Student: I'd like to learn what makes a nanobody better against this target, a glycosyl hydrolase family 5 protein from an unclassified alphaproteobacterium, perhaps only one domain of it. Here are the two starting sequences.
Target: MVTNGVTLQGLDKQTARVFIIDAAIGQSIEFGNLKIIVRHCEKAPLADRQESMAFLTITEEKSKGSPENLFAGWMFASSPALSALDHPIYDVWVKECKTIKSP
Starting nanobody, 124 residues: QVQLVESGGGLVQAGDSLRVSCAGSGFTFSSYDLGWFRQAPGKEREFVASILRAGFKIYADSVRGRFTISRDNAESMMYLQMNSLKPEDTAVYYCAADLGDRSGRGTRDYFEYWGQGTQVTVSS

Computed backbone of the complex, before any changes:
């Protein structure tokens, strides 16, 4: 089941703070120099539970040069990817694909 | 008593820039998630951008790359810098605030408090 919304969970490694971020698919989520766009989110049945899988891109904007691609790929809620392991400050992963009421 | 007051709207030409402001009072500004919504005549109010107390910014696809949201907690102000304005951006712009236990969802249902709006008109 394709959804129109997503819940992401993030970690700021400098402060050890965990954040929960809800957004619609296609919206741009920006924090510091990072830009995150979830391009697809889908729920799939797995026994008596739902798996959430999302395709997302993470880029880092710089004042000089081209933006740096940090992540482009699938994340699965049951197997959190620590996509920000190659980023000194932030980790981001998919918590849940969900349907939200349009604005 | 939570109060939000928008200002800075006006008439501009397509391609121009404009900055609208939202002044907050009666609450601890830094503890709230903040957002901008807009409503064109005959249309539903739609999400434009939000800035969470944690510093995350969320933009609607239609304004991505053109609009920049910011906040100044010390002055209890939120701003929306609107560049490369189009006639389709013509609307009443509302600021919104929520103490919520969740990050913004890019929907009006998330926000509890609203300002009265400021008119932005973009002529072709």
């Amino acid at each position: 089941m394709v959804t129109n919304g997503v819940t992401l969970q993030g970690l700021d490694k400098q402060t050890a703070r965990v954040f929960i971020i809800d957004a619609a698919i296609g919206q741009s989520i920006e924090f510091g120099n990072l830009k995150i766009i979830v391009r697809h989110c889908e729920k799939a049945p797995l026994a008596d539970r739902q798996e959430s899988m999302a395709f997302l891109t993470i880029t880092e904007e710089k004042s000089k040069g081209s933006p740096e691609n940090l992540f482009a790929g699938w994340m699965f809620a049951s197997s959190p990817a620590l996509s920000a392991l190659d980023h000194p400050i932030y980790d981001v992963w998919v918590k849940e694909c969900k349907t939200i009421k349009s604005p | 008593q939570v109060q939000l007051v928008e200002s800075g709207g006006g008439l501009v030409q397509a391609g121009d820039s404009l900055r609208v402001s939202c002044a907050g009072s009666g609450f601890t500004f830094s503890s709230y998630d903040l957002g901008w919504f807009r409503q064109a005549p005959g249309k539903e109010r739609e999400f434009v951008a939000s800035i969470l107390r944690a510093g995350f910014k969320i933009y609607a696809d239609s304004v991505r790359g053109r609009f920049t949201i910011s906040r100044d907690n010390a002055e209890s102000m939120m701003y929306l810098q609107m560049n490369s304005l189009k006639p389709e951006d013509t609307a009443v712009y509302y600021c919104a605030a929520d103490l919520g236990d969740r990050s913004g969802r890019g929907t009006r249902d998330y926000f509890e408090y609203w300002g009265q709006g400021t008119q932005v008109t973009v002529s072709s």
How does the starting design sit?

Tutor: No lab affinity measurements support anything we say here: structures and binding outcomes alike are computed predictions. In the model, the binder's CDR2 lies along target strands. Binder K57 and Y59 pair backbone to backbone with target E30 and S28. Binder F56 rests against a greasy patch made of target F19, I21 and F31, while binder F47 and I58 both touch target Q27. Binder R64 hydrogen-bonds through its side chain to the backbone of target G26 and lies against S28 and I37. In CDR3, binder R105 forms a salt bridge with target D22, though target K98, also positive, is close by.

Student: Step 1 is F56Y+R102I. F56 covers target F19, I21 and F31, and R102 has no steady target contact. Is this variant predicted to be an improvement over the parent, the best design so far?

Tutor: No, it's a large predicted step backward, so the parent stays. The model finds no placement it trusts, so there are no new contacts to read. Tyrosine's hydroxyl may sit poorly against a greasy patch, but R102I came along and its share is unknown.

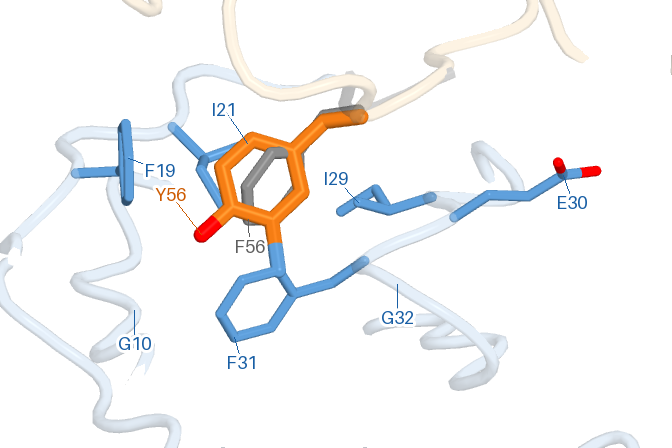
Close-up of F56Y, with the old side chain gray, the new one orange, and target residues including F19, I21 and F31 blue. Dashes in these pictures mark polar contacts in a single prediction; the text counts only contacts that most of the models share.

Student: Step 2 is F56V alone, at the same CDR2 position facing F19, I21 and F31. Does it compromise predicted binding relative to the parent?

Tutor: No, it's a predicted improvement, and V56 is carried forward. V56 keeps only target I21 as a firm contact. A smaller side chain that is still greasy probably suits this spot better than the bulky ring, even with fewer contacts.

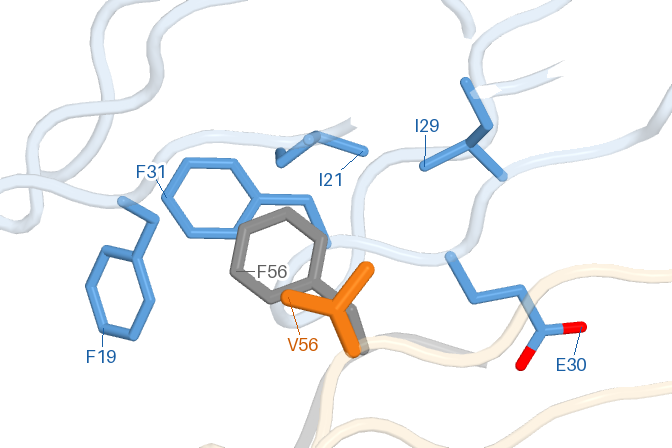
Close-up of F56V beside target F19, I21 and F31.

Student: Step 3 is A54S+V56F. In CDR2, A54 sits against target F19 and V56 against I21. Can this variant out-bind the parent, as predicted?

Tutor: No, it falls far short in the prediction, and the parent stays. Its pose is too uncertain to interpret. Bringing back the large ring at 56 undoes the gain of step 2, which likely contributes, but nothing here isolates the effect of A54S.

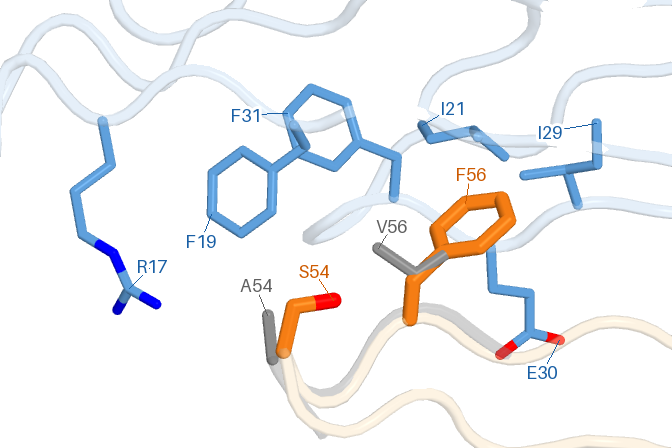
Close-up of V56F and A54S, the variant laid onto the earlier design's pose, near target F19, I21 and F31.

Student: Step 4 is A54D+I58W. A54 still touches target F19, and I58 now contacts both Q27 and I29. How does the variant stack up against the parent on predicted binding?

Tutor: Far behind it, so neither change is kept. Again the model can't settle on a reliable arrangement. A charge beside target F19 and a much larger side chain at 58 are both plausible problems, and the step can't separate them.

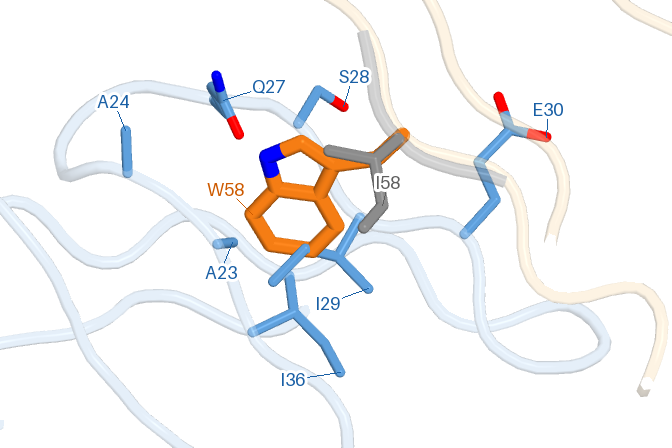
Close-up of I58W, the variant laid onto the earlier design's pose, near target Q27, S28 and I29.

Student: Step 5 moves to CDR3 with G104V+T107I. G104 only grazes target D22, while T107 rests on I100. Tell me whether this pair affects how the binder is predicted to bind.

Tutor: It seems to: predicted binding weakens greatly, and the parent stays. No dependable pose emerges. Both new side chains are bulkier and greasier, which may disturb the loop, but that is a guess the contacts can't test.

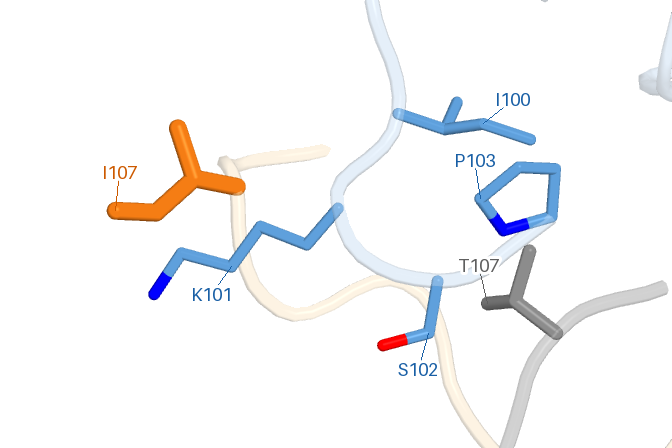
Close-up of T107I, the variant laid onto the earlier design's pose, near target I100, K101 and P103.

Student: Step 6 is Y59T alone. Y59 pairs through its backbone with target S28, and its ring lies on E30. Is the variant a predicted improvement over the parent?

Tutor: No, it's on par, and the parent keeps Y59. T59 holds the backbone pairing with S28 but gives up the contact with E30, and nearby I58 loses its touch on target I29. The retained backbone bond may be what matters most here.

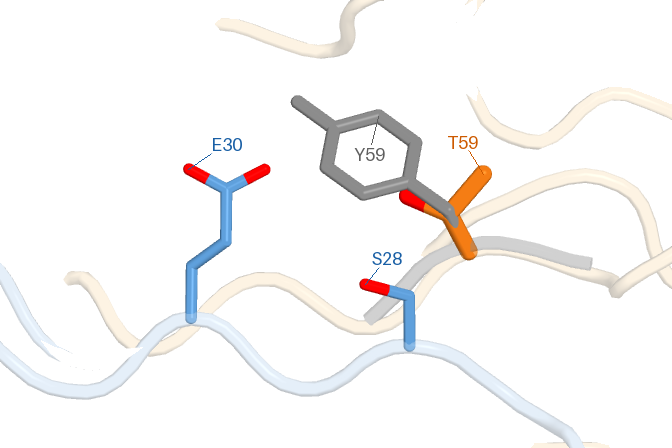
Close-up of Y59T beside target S28 and E30.

Student: Step 7 is V56I+S103R. V56 touches target I21, and S103 in CDR3 makes only slight contact with D22. Does the pair compromise predicted binding relative to the parent?

Tutor: No, it's a predicted improvement, and both changes are carried forward. I56 now reaches target F19, I21 and F31, whereas R103 has no steady partner yet. The added greasy reach at 56 is the likelier reason, though the two changes weren't tried apart.

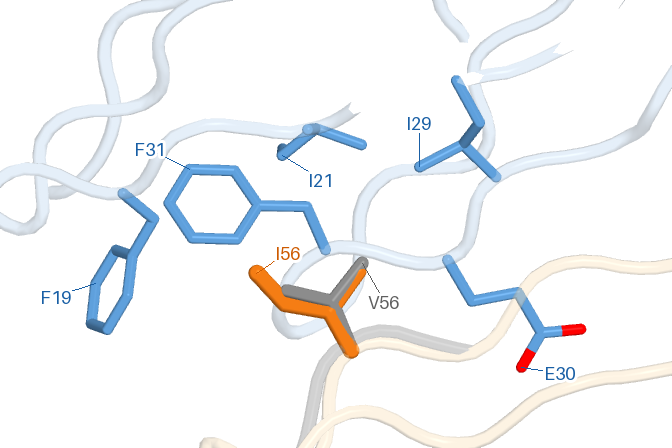
Close-up of V56I beside target F19, I21 and F31.

Student: Step 8 is I56F+I58F. I56 covers target F19, I21 and F31; I58 touches Q27 and I29. Can this variant out-bind the parent in the predictions?

Tutor: No, it falls far short, and both isoleucines stay. The predicted pose is unreliable. Two bulky rings may be too much for this stretch, but which of them does the harm is unresolved.

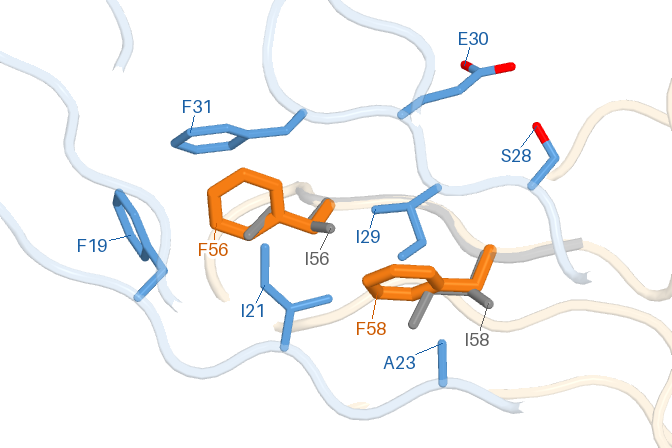
Close-up of I58F and I56F, the variant laid onto the earlier design's pose, near target F19, I21, I29 and F31.

Student: Step 9 is L52I+I56Y+D109N+F111K. L52 brushes target I20, and I56 covers the F19, I21 and F31 patch. D109 rests on I100 and its side chain hydrogen-bonds to the backbone of K101. F111 has no steady contact. How does this one stack up against the parent on predicted binding?

Tutor: Far behind it, so the parent stays. The model offers no trustworthy pose. Tyrosine at 56 again puts a polar group at the greasy patch, but with four changes at once the blame can't be assigned.

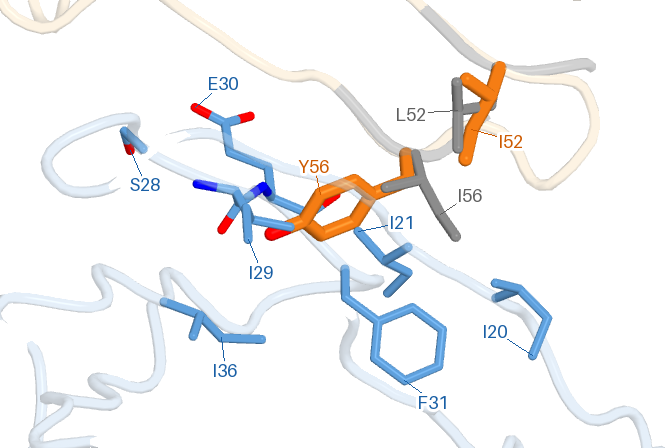
Close-up of I56Y and L52I, the variant laid onto the earlier design's pose, near target I20, I21 and F31.

Student: Step 10 is K57R+D109N. K57 pairs through its backbone with target E30, and D109 has the same I100 and K101 contacts as before. Tell me whether this affects predicted binding.

Tutor: It seems to: predicted binding weakens, and the parent stays. R57 keeps the backbone pairing and adds a salt bridge to target E30. N109 still touches I100 but loses the bond to K101. The whole pose shifts, and binder F37 now meets target P103. That lost bond may outweigh the new salt bridge, but the two changes remain entangled.

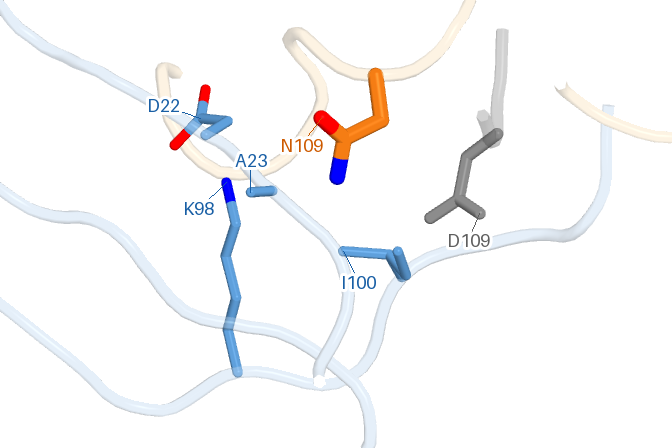
Close-up of D109N, the old binder laid onto the new pose, near target D22, K98 and I100.

Student: Step 11 is Y110R alone, in CDR3, where Y110 has no steady target contact. Is it a predicted improvement over the parent?

Tutor: No, it's on par, and the parent keeps Y110. R110 has no steady contact either, which fits the flat result.

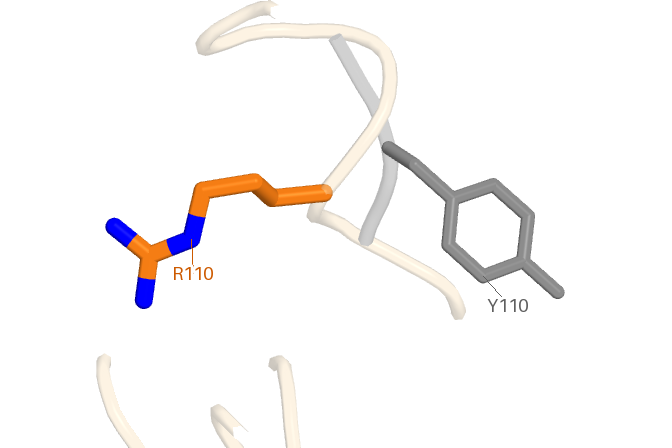
Close-up of Y110R, with no target residue close enough to be drawn.

Student: Step 12 is R53T+R105G. Neither arginine has a steady target contact in the current parent; R105 no longer holds its original salt bridge. Does the pair compromise predicted binding?

Tutor: No, it's a predicted improvement, and both changes are carried forward. T53 touches nothing steadily, and G105 only skims target D22. These contacts don't explain the gain.

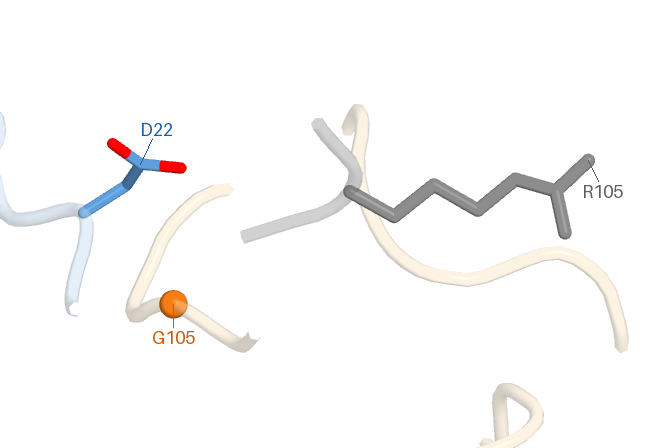
Close-up of R105G, the old binder laid onto the new pose, near target D22.

Student: Step 13 is I58L+G104L. I58 touches target Q27 and I29, and G104 now pairs through its backbone with I20 and D22. Can the variant out-bind the parent, by prediction?

Tutor: No, it falls short, and the parent stays. L58 trades Q27 for target A23 while keeping I29, and L104 preserves both backbone pairings. Leucine is as greasy as isoleucine but shaped differently, so shape may matter at 58; a cost from L104 is equally possible.

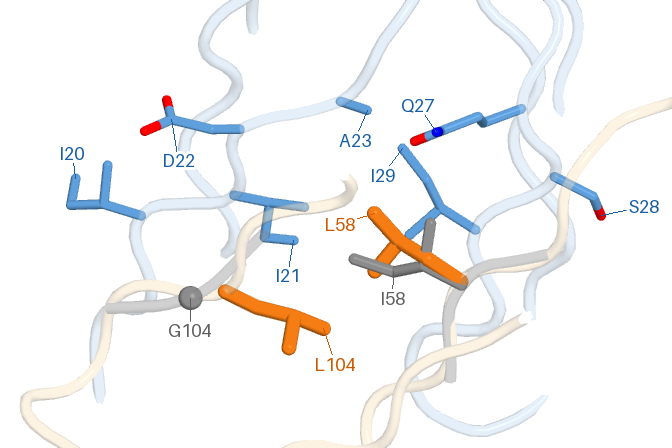
Close-up of I58L and G104L near target I20, D22, Q27 and I29.

Student: Step 14 is G55D+I58S+G106S+D109E. G55 grazes target E30, and I58 touches Q27 and I29. G106 makes backbone hydrogen bonds with D22 and Q27, and D109 lightly meets K101 and P103. How does it stack up on predicted binding?

Tutor: Far behind the parent, which stays. D55 still just grazes E30, S58 makes only faint contacts, S106 loses its backbone bonds, and E109 touches nothing steadily. Losing greasy contact at 58 and hydrogen bonds at 106 would plausibly hurt, but four changes share the result.

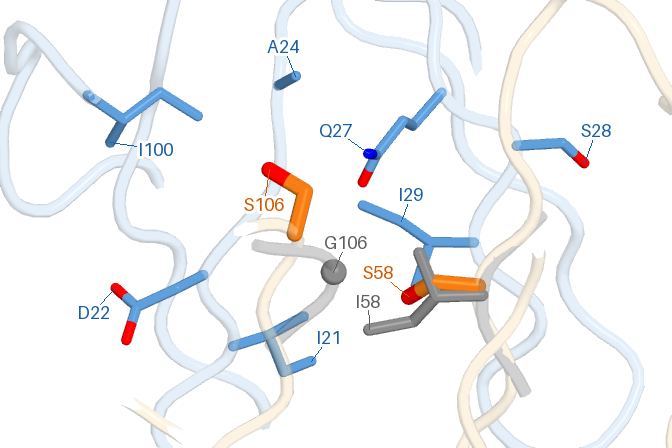
Close-up of I58S and G106S near target D22, Q27, S28 and I29.

Student: Step 15 is K57R+D109M. K57 pairs through its backbone with target E30, and D109 has its light contacts with K101 and P103. Tell me whether this affects predicted binding.

Tutor: It seems to: predicted binding weakens, and the parent stays. R57 again adds a salt bridge to E30, and M109 settles on target I100. The contacts look richer, so they don't explain the loss.

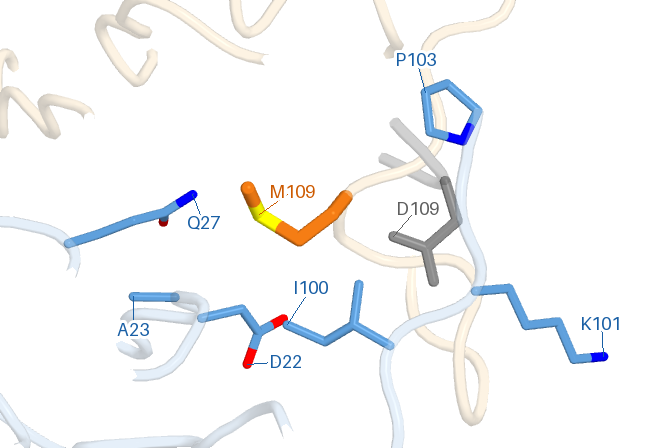
Close-up of D109M near target I100, K101 and P103.

Student: Step 16 is I56Y+R103S. I56 covers target F19, I21 and F31. R103 now lies on I20 and forms a salt bridge with D22, with K98 nearby. Is this a predicted improvement over the parent?

Tutor: No, it's a large step backward, and the parent stays. No pose can be read with confidence. Serine carries no charge to answer target D22, and tyrosine brings polarity to the greasy patch; either could contribute.

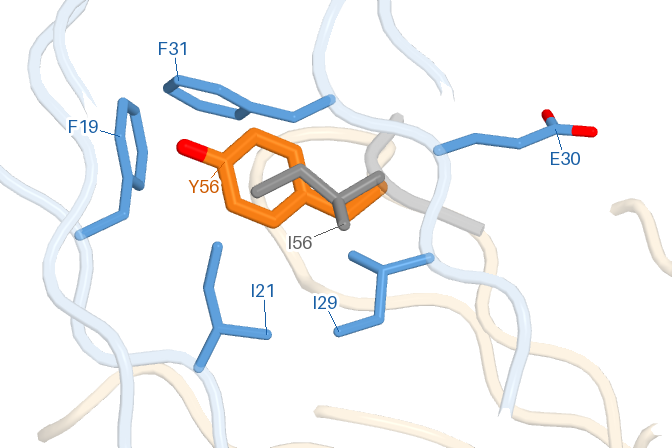
Close-up of I56Y near target F19, I21 and F31.

Student: Step 17 is A54S+Y59F+G106Y+Y110G. A54 touches target F19; Y59 pairs with S28 and lies on E30; G106 has its backbone bonds to D22 and Q27. Y110 now hydrogen-bonds to D22 and K98. Does this set compromise predicted binding?

Tutor: No, it's a predicted improvement, and all four changes are carried forward. S54 and F59 keep their predecessors' contacts. Y106 lies against target D22, A23 and I100, keeps the backbone bond to Q27 and hydrogen-bonds to K98. G110 touches nothing steadily, and I58 loses I29. Y106 may make up for what Y110 gave, though no single change can be credited.

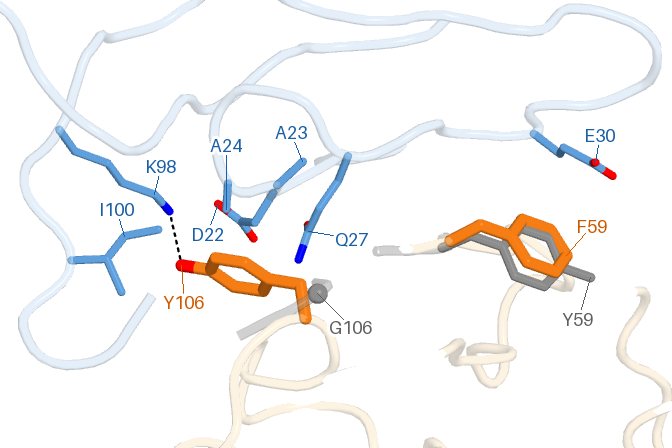
Close-up of G106Y and Y59F near target D22, A23, K98 and I100.

Student: So which design is the overall best?

Tutor: This last one, predicted to bind far better than the starting design.
Final nanobody: QVQLVESGGGLVQAGDSLRVSCAGSGFTFSSYDLGWFRQAPGKEREFVASILTSGIKIFADSVRGRFTISRDNAESMMYLQMNSLKPEDTAVYYCAADLGDRRGGYTRDGFEYWGQGTQVTVSS

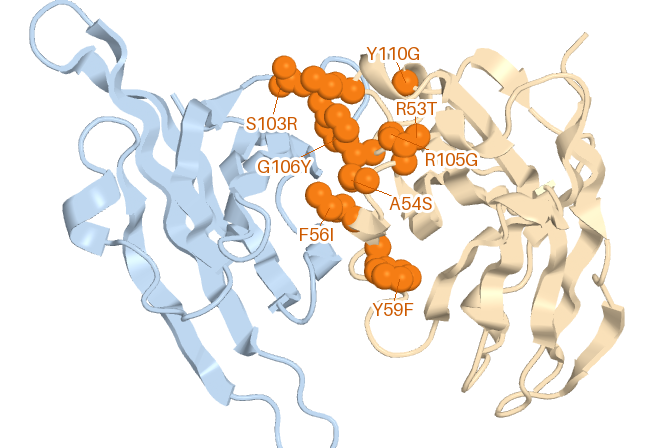
The whole final complex, target pale blue and binder pale orange, with side chains that differ from the start shown as orange spheres.

Student: What does this target want from a binder?

Tutor: The predictions favor a compact, greasy side chain at 56, against target F19, I21 and F31. Valine beat phenylalanine on its own, and isoleucine then did better alongside S103R. Avoid tyrosine there: it fell far behind all three times, though always with other changes. Keep isoleucine at 58, since tryptophan, phenylalanine, leucine and serine all lost ground, again in company.

At 57 and 59, the backbone pairing with target E30 and S28 is the constant. Position 59 tolerates threonine, and phenylalanine fits within a winning set. Arginine at 57 gained a salt bridge yet never paid off, though position 109 changed each time.

In CDR3, the predictions favor a positive charge at 103 facing target D22, and a tyrosine at 106 that can reach K98 and I100, both seen only in combinations. Aspartate at 109 looks worth keeping, as every set replacing it did worse. Position 110 seems undemanding. Above all, be wary of bulk or polarity against the greasy patch, and don't assume that more contacts mean better binding.